Exploring a minibinder for a DeoR-type helix-turn-helix protein

The target, an HTH deoR-type domain-containing protein from Propionibacteriaceae: MTRTPRRRKPRPAHPADPRTLARQLARQQEVLHVLLAQRGEPLAVDALAERLGVSERTVERDLERLRAARLPLRGRGGTGGGVWLDVSRARQPLRLDDDQVMALVLALDFLDADLPERLVQTREQLRNLLDEPSLF

The starting 72-residue minibinder: SRRRRGEVRMIFDITLFYNDDGLVVKVVVRVRPASASARPSAAEEARARRKALLLSELVLDLARFIEKRARQ

The binder's first strand pairs with the target's backbone from Arg91 to Leu96, and its second strand lies against target Leu36 and Leu71. Its helix covers a largely hydrophobic target surface that includes Val101, Leu108, Leu119 and Leu126.

Every structure here, and every gain, loss or tie, is a computational estimate, not a measurement. Each mutant is compared with the reference, the best design so far. Changed residues always belong to the binder, and the partners they touch belong to the target.

1. Q: Tyr18, on the first strand, packs against Arg91. What happens with leucine in its place?

A: The modelled interaction is about as strong, and the reference stays. Leucine keeps that contact and adds a backbone hydrogen bond to Arg89, so the aromatic ring appears dispensable.

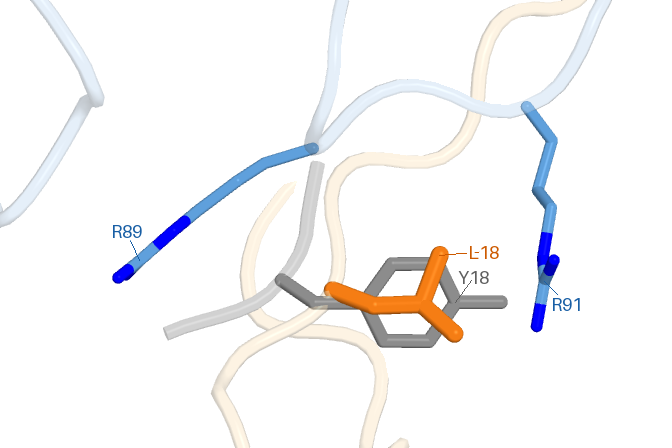
Leucine in place of Tyr18 near Arg89 and Arg91, with the old side chain gray, the new one orange and target residues blue. Here and below, any dashes link polar atoms that lie close in one sampled model; the text follows the consensus of the predictions, so the two can differ.

2. Q: Ile11 rests on Asp97, while Ile14 touches Leu96 and pairs with the backbone of Leu94. How does tyrosine in place of both fare?

A: The mutant underperforms in silico and has no reliable docked position. A large ring may crowd the paired strands, though either change could be responsible.

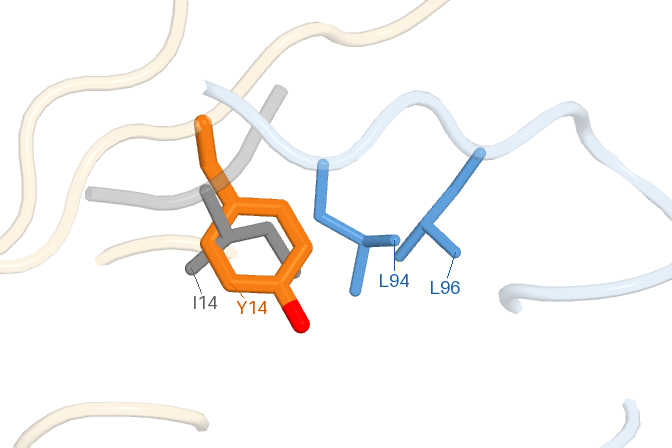
Tyrosine in place of Ile14, with target Leu94 and Leu96.

3. Q: What about phenylalanine in place of Tyr18, beside Arg91, and methionine in place of Leu54, a helix residue lying on Gln125 and Leu126?

A: The pair is predicted to impair binding. Phe18 keeps Arg91 and bonds to the backbone of Arg89, and Met54 additionally reaches Thr122 and Leu129. These extra contacts leave the loss unexplained.

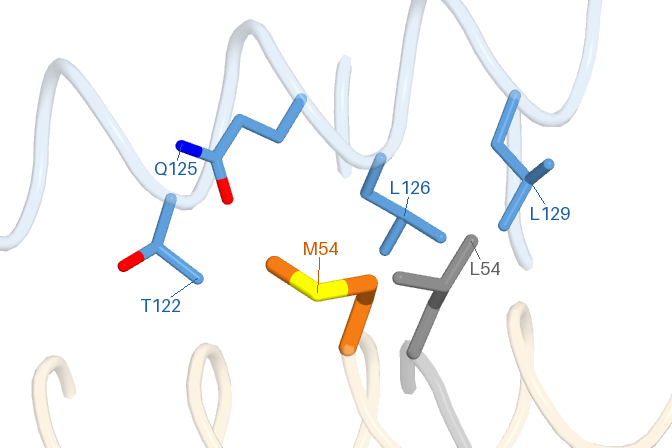
Methionine in place of Leu54, with target Thr122, Gln125, Leu126 and Leu129.

4. Q: Loop residue Asp20 forms a salt bridge with Arg89. What follows from leucine in its place, plus alanine in place of Leu54, over Gln125 and Leu126?

A: The modelled interaction gets weaker. Leu20 cannot form the bridge and only grazes Arg70, while Ala54 retains just Leu126. Lost charge pairing and thinner packing may both contribute.

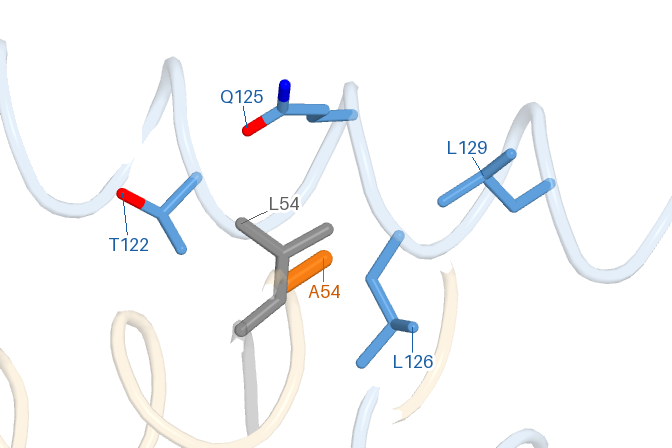
Alanine in place of Leu54, with target Thr122, Gln125, Leu126 and Leu129.

5. Q: Arg4, in a loop, brushes Ser134, and Leu55, in the helix, contacts Val101 and Leu126. What do phenylalanine in place of Arg4 and alanine in place of Leu55 do?

A: They are predicted to impair binding, and the placement becomes uncertain. Shortening Leu55 plausibly leaves a hydrophobic gap, but that change is not tested alone.

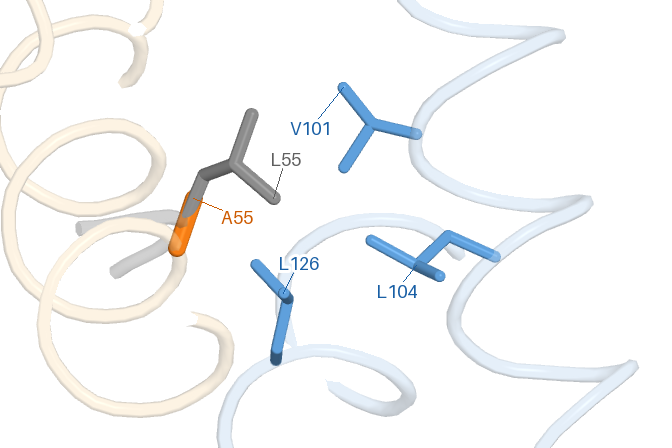
Alanine in place of Leu55, with target Val101, Leu104 and Leu126.

6. Q: Phe12 pairs with Leu96 and covers Val101; Phe65, late in the helix, lies on Leu115 and Pro116. How about isoleucine in place of Phe12 and alanine in place of Phe65?

A: This mutant underperforms badly in silico, with no dependable bound arrangement. Removing both rings may loosen two separate hydrophobic anchors at once.

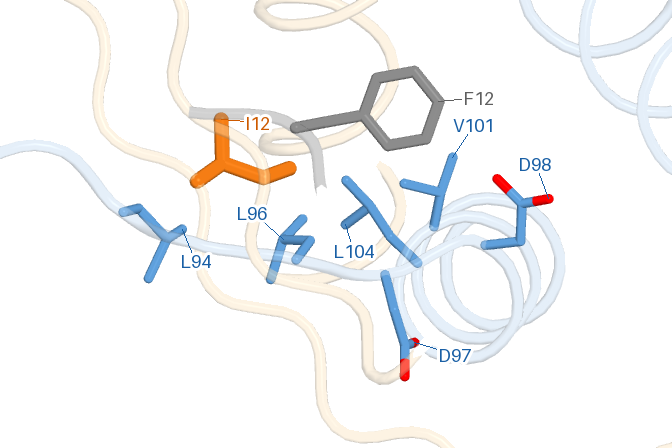
Isoleucine in place of Phe12, overlaid on the reference pose, with target Leu94, Leu96, Asp97, Asp98, Val101 and Leu104.

7. Q: Lys26, on the second strand, touches Leu71. What is the effect of alanine in its place?

A: The mutant outperforms in silico and becomes the reference. Alanine still touches Leu71, and binder Arg47 now packs against target Glu132. A small, uncharged group probably suits this greasy spot better than a long, charged one.

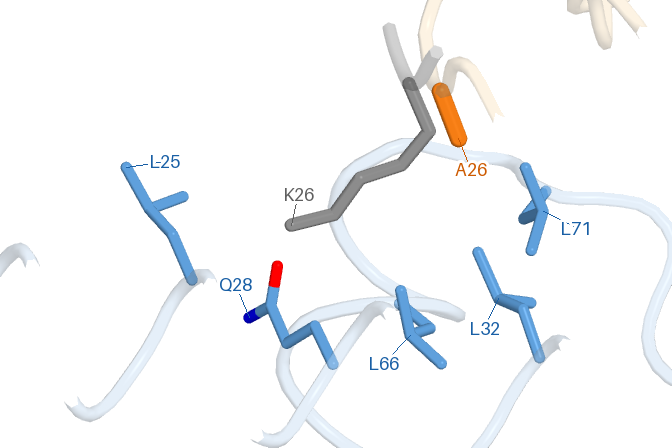
Alanine in place of Lys26, with target Leu25, Gln28, Leu32, Leu66 and Leu71.

8. Q: Phe12 now contacts Asp98 and Val101, Ile14 packs on Leu94 and Leu96, and loop residue Gly22 has no lasting partner. What comes of tryptophan in place of Phe12, valine in place of Ile14 and aspartate in place of Gly22?

A: The modelled interaction gets stronger, and all three carry forward. Trp12 packs against Leu96, Asp97, Val101 and Leu130 and hydrogen-bonds to Asp98. Val14 keeps only its backbone bond to Leu94, and Asp22 finds no steady partner. The broader ring is a plausible contributor, but the credit cannot be divided.

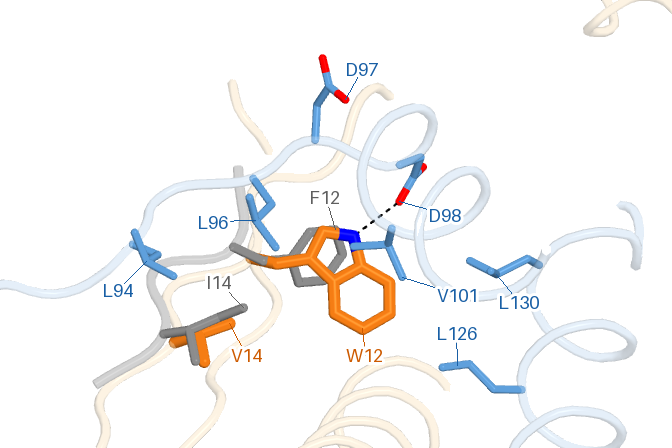
Tryptophan in place of Phe12 and valine in place of Ile14, with target Leu94, Leu96, Asp97, Asp98, Val101, Leu126 and Leu130.

9. Q: Val14 pairs with the backbone of Leu94. What does tryptophan in its place do?

A: It is predicted to impair binding severely, and no convincing pose emerges. Together with the earlier tyrosine mutant, this suggests little room for a ring here.

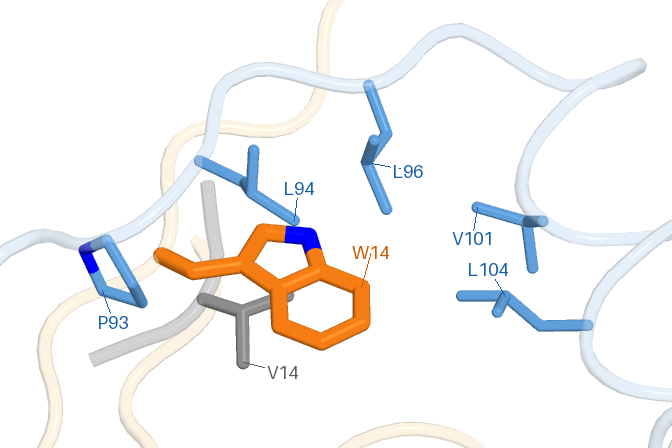
Tryptophan in place of Val14, with target Pro93, Leu94, Leu96, Val101 and Leu104.

10. Q: Met10 skims Leu96, Asp97 and Asp98; Phe17 sits among Leu36, Pro72, Leu85 and Ala90; Ser56 grazes Gln29. What about phenylalanine in place of Met10, methionine in place of Phe17 and lysine in place of Ser56?

A: The trio underperforms in silico. Phe10 gains a backbone hydrogen bond to Asp98 and Lys56 still only grazes Gln29, while Met17 loses Leu36 and binder Trp12 loses target Leu130. Poorer packing may be involved, but no single cause stands out.

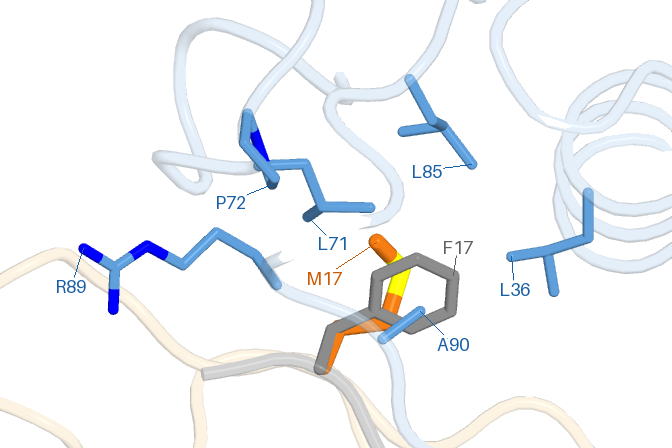
Methionine in place of Phe17, with target Leu36, Leu71, Pro72, Leu85, Arg89 and Ala90.

11. Q: Loop residue Asn19 lightly touches Arg89, and Leu54 lies on Gln125 and Leu126. How do lysine in place of Asn19 and isoleucine in place of Leu54 fare?

A: The modelled interaction gets much weaker. Ile54 adds Leu129, but Lys19 has no stable partner, and binder Asp20 loses its bridge to target Arg89. Lysine may be repelled by that arginine, and isoleucine, branched near the backbone, may suit the helix less well.

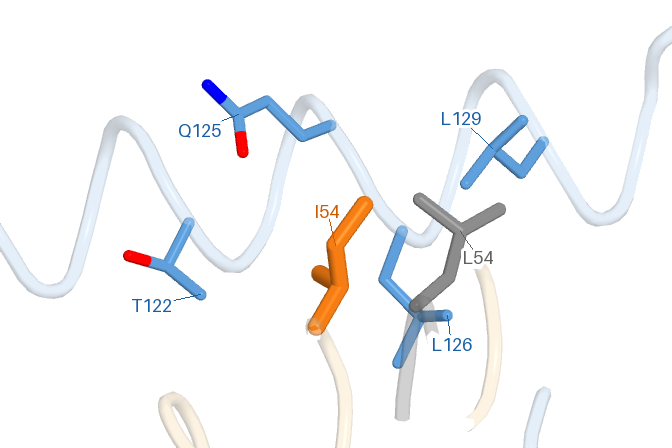
Isoleucine in place of Leu54, with target Thr122, Gln125, Leu126 and Leu129.

12. Q: Phe17 contacts Leu36, Pro72, Leu85 and Ala90, while Glu57, in the helix, just reaches Thr122. What happens with isoleucine in place of Phe17 and arginine in place of Glu57?

A: The pair is predicted to improve binding and enters the reference. Ile17 keeps Pro72 and Leu85 and trades the others for Leu32, and Arg57 packs against Thr122. Isoleucine's preference for strands and arginine's longer reach could each help.

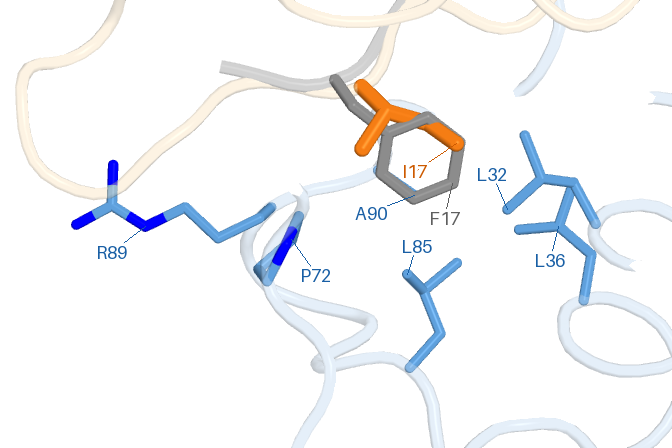
Isoleucine in place of Phe17, with target Leu32, Leu36, Pro72, Leu85, Arg89 and Ala90.

13. Q: Tyr18 now bonds to the backbone of Arg89 and packs on both Arg89 and Arg91. What does leucine in its place do in this setting?

A: The mutant ties in silico and is not kept. The backbone bond and Arg91 contact persist, and they seem to matter more than the ring.

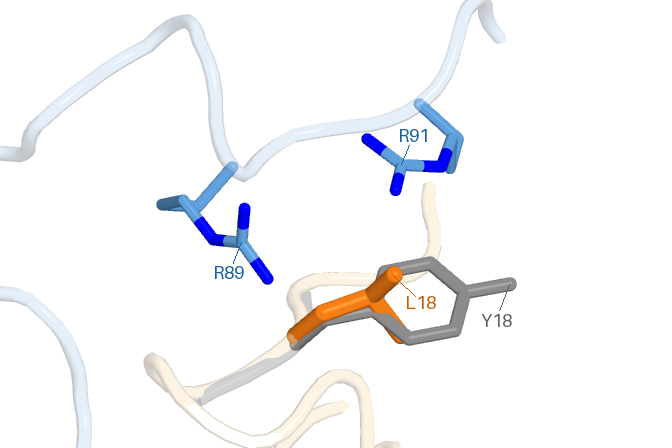
Leucine in place of Tyr18, with target Arg89 and Arg91.

14. Q: Asn19 has a backbone hydrogen bond with Arg89, and Phe65 spans Ala113 to Pro116. How about serine in place of Asn19 and tryptophan in place of Phe65?

A: Predicted binding hardly moves. Ser19 preserves the bond, while Trp65 touches only Leu115 and Pro116, so the larger ring brings no evident benefit.

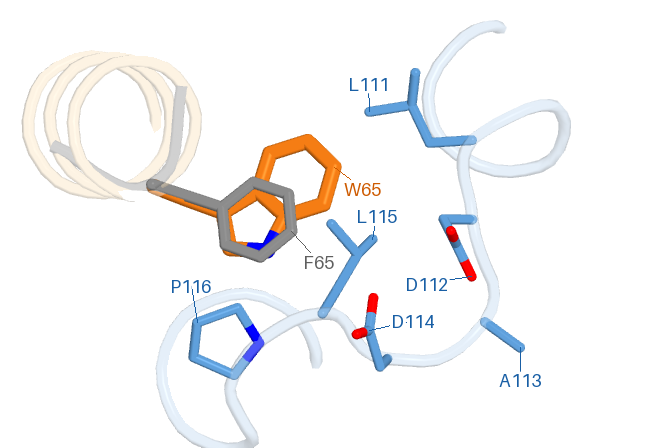
Tryptophan in place of Phe65, with target residues Leu111 through Pro116.

15. Q: Glu7, in the opening loop, brushes Ser134. What follows from leucine in its place?

A: The modelled interaction holds level. Leucine finds no lasting contact, as expected at the fringe. A new salt bridge from binder Arg69 to target Asp112 brings no net gain.

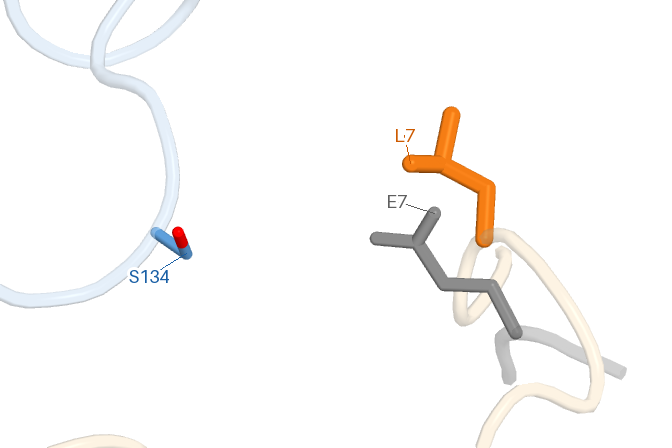
Leucine in place of Glu7, with target Ser134.

16. Q: Ile17 touches Leu32, Pro72 and Leu85, and Leu62, in the helix, touches Leu108 and Leu119. What do valine in place of Ile17 and tryptophan in place of Leu62 do?

A: The mutant roughly matches the reference in silico. Val17 retains only Pro72, and Trp62 swaps Leu119 for Leu111. Both sites may tolerate other hydrophobic shapes, or the effects may cancel.

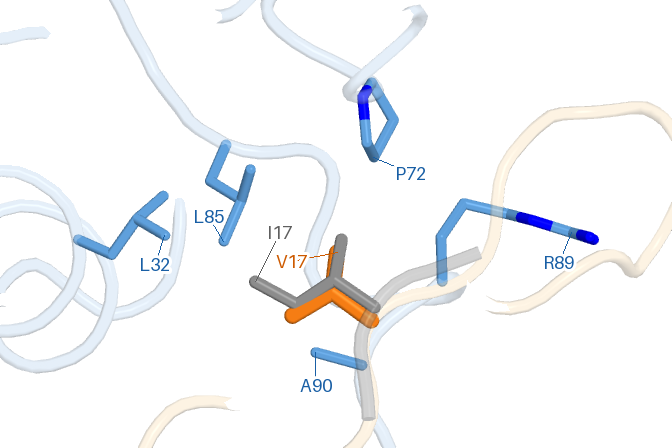
Valine in place of Ile17, with target Leu32, Pro72, Leu85, Arg89 and Ala90.

17. Q: Ser1 has no steady partner. What about arginine in its place?

A: Predicted binding is essentially unchanged. Arginine only grazes Asp131, and the chain end may be too mobile to hold a salt bridge.

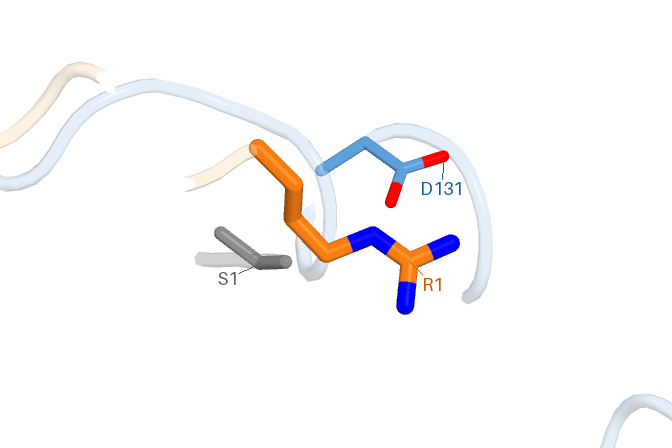
Arginine in place of Ser1, with the old binder overlaid on the new pose, beside target Asp131.

18. Q: Ala26 touches Leu71, and Leu54 now covers Thr122, Gln125 and Leu126. How do serine in place of Ala26 and histidine in place of Leu54 fare?

A: The modelled interaction is comparable, so the reference stands. Ser26 stays small and keeps Leu71. His54 trades Thr122 for Leu129 and hydrogen-bonds to Gln125, suggesting that this partly polar spot accepts a polar ring.

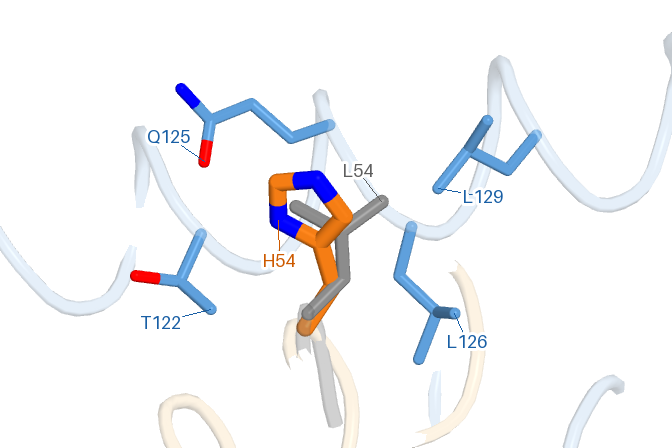
Histidine in place of Leu54, with target Thr122, Gln125, Leu126 and Leu129.

The best design is mutant 12, which far outperforms the start in silico and has a confidently modelled interface. It carries Trp12, Val14, Ile17, Asp22, Ala26 and Arg57: SRRRRGEVRMIWDVTLIYNDDDLVVAVVVRVRPASASARPSAAEEARARRKALLLSRLVLDLARFIEKRARQ

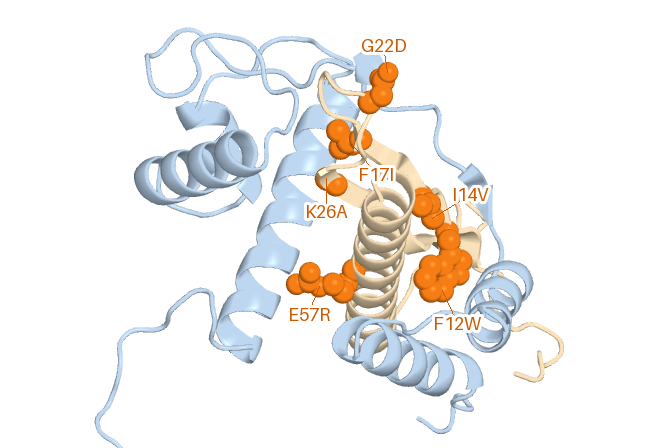
The final complex, with the target pale blue, the binder pale orange and side chains that differ from the start as orange spheres.

The predictions favor a binder strand that pairs with the target's backbone at Arg89, Arg91, Leu94 and Leu96. Along it, they favor a large aromatic at binder position 12, a compact aliphatic at 14 and a hydrophobic residue such as isoleucine at 17, while 18 accepts tyrosine or leucine. Binder position 26 prefers a small side chain against target Leu71, and binder Asp20 and Asp22 both end up bridging to target Arg89.

On the binder's helix, the predictions favor leucine at 55, substantial hydrophobic side chains at 58 and 62, and an aromatic at 65, covering the target from Val101 to Leu126. Leucine or perhaps histidine suits 54, and arginine suits 57.

The clearest thing to avoid is a bulky ring at binder position 14. Shrinking 12, 54, 55 or 65, removing the charge at 20 and putting lysine at 19 also look risky, though each is seen only alongside another change.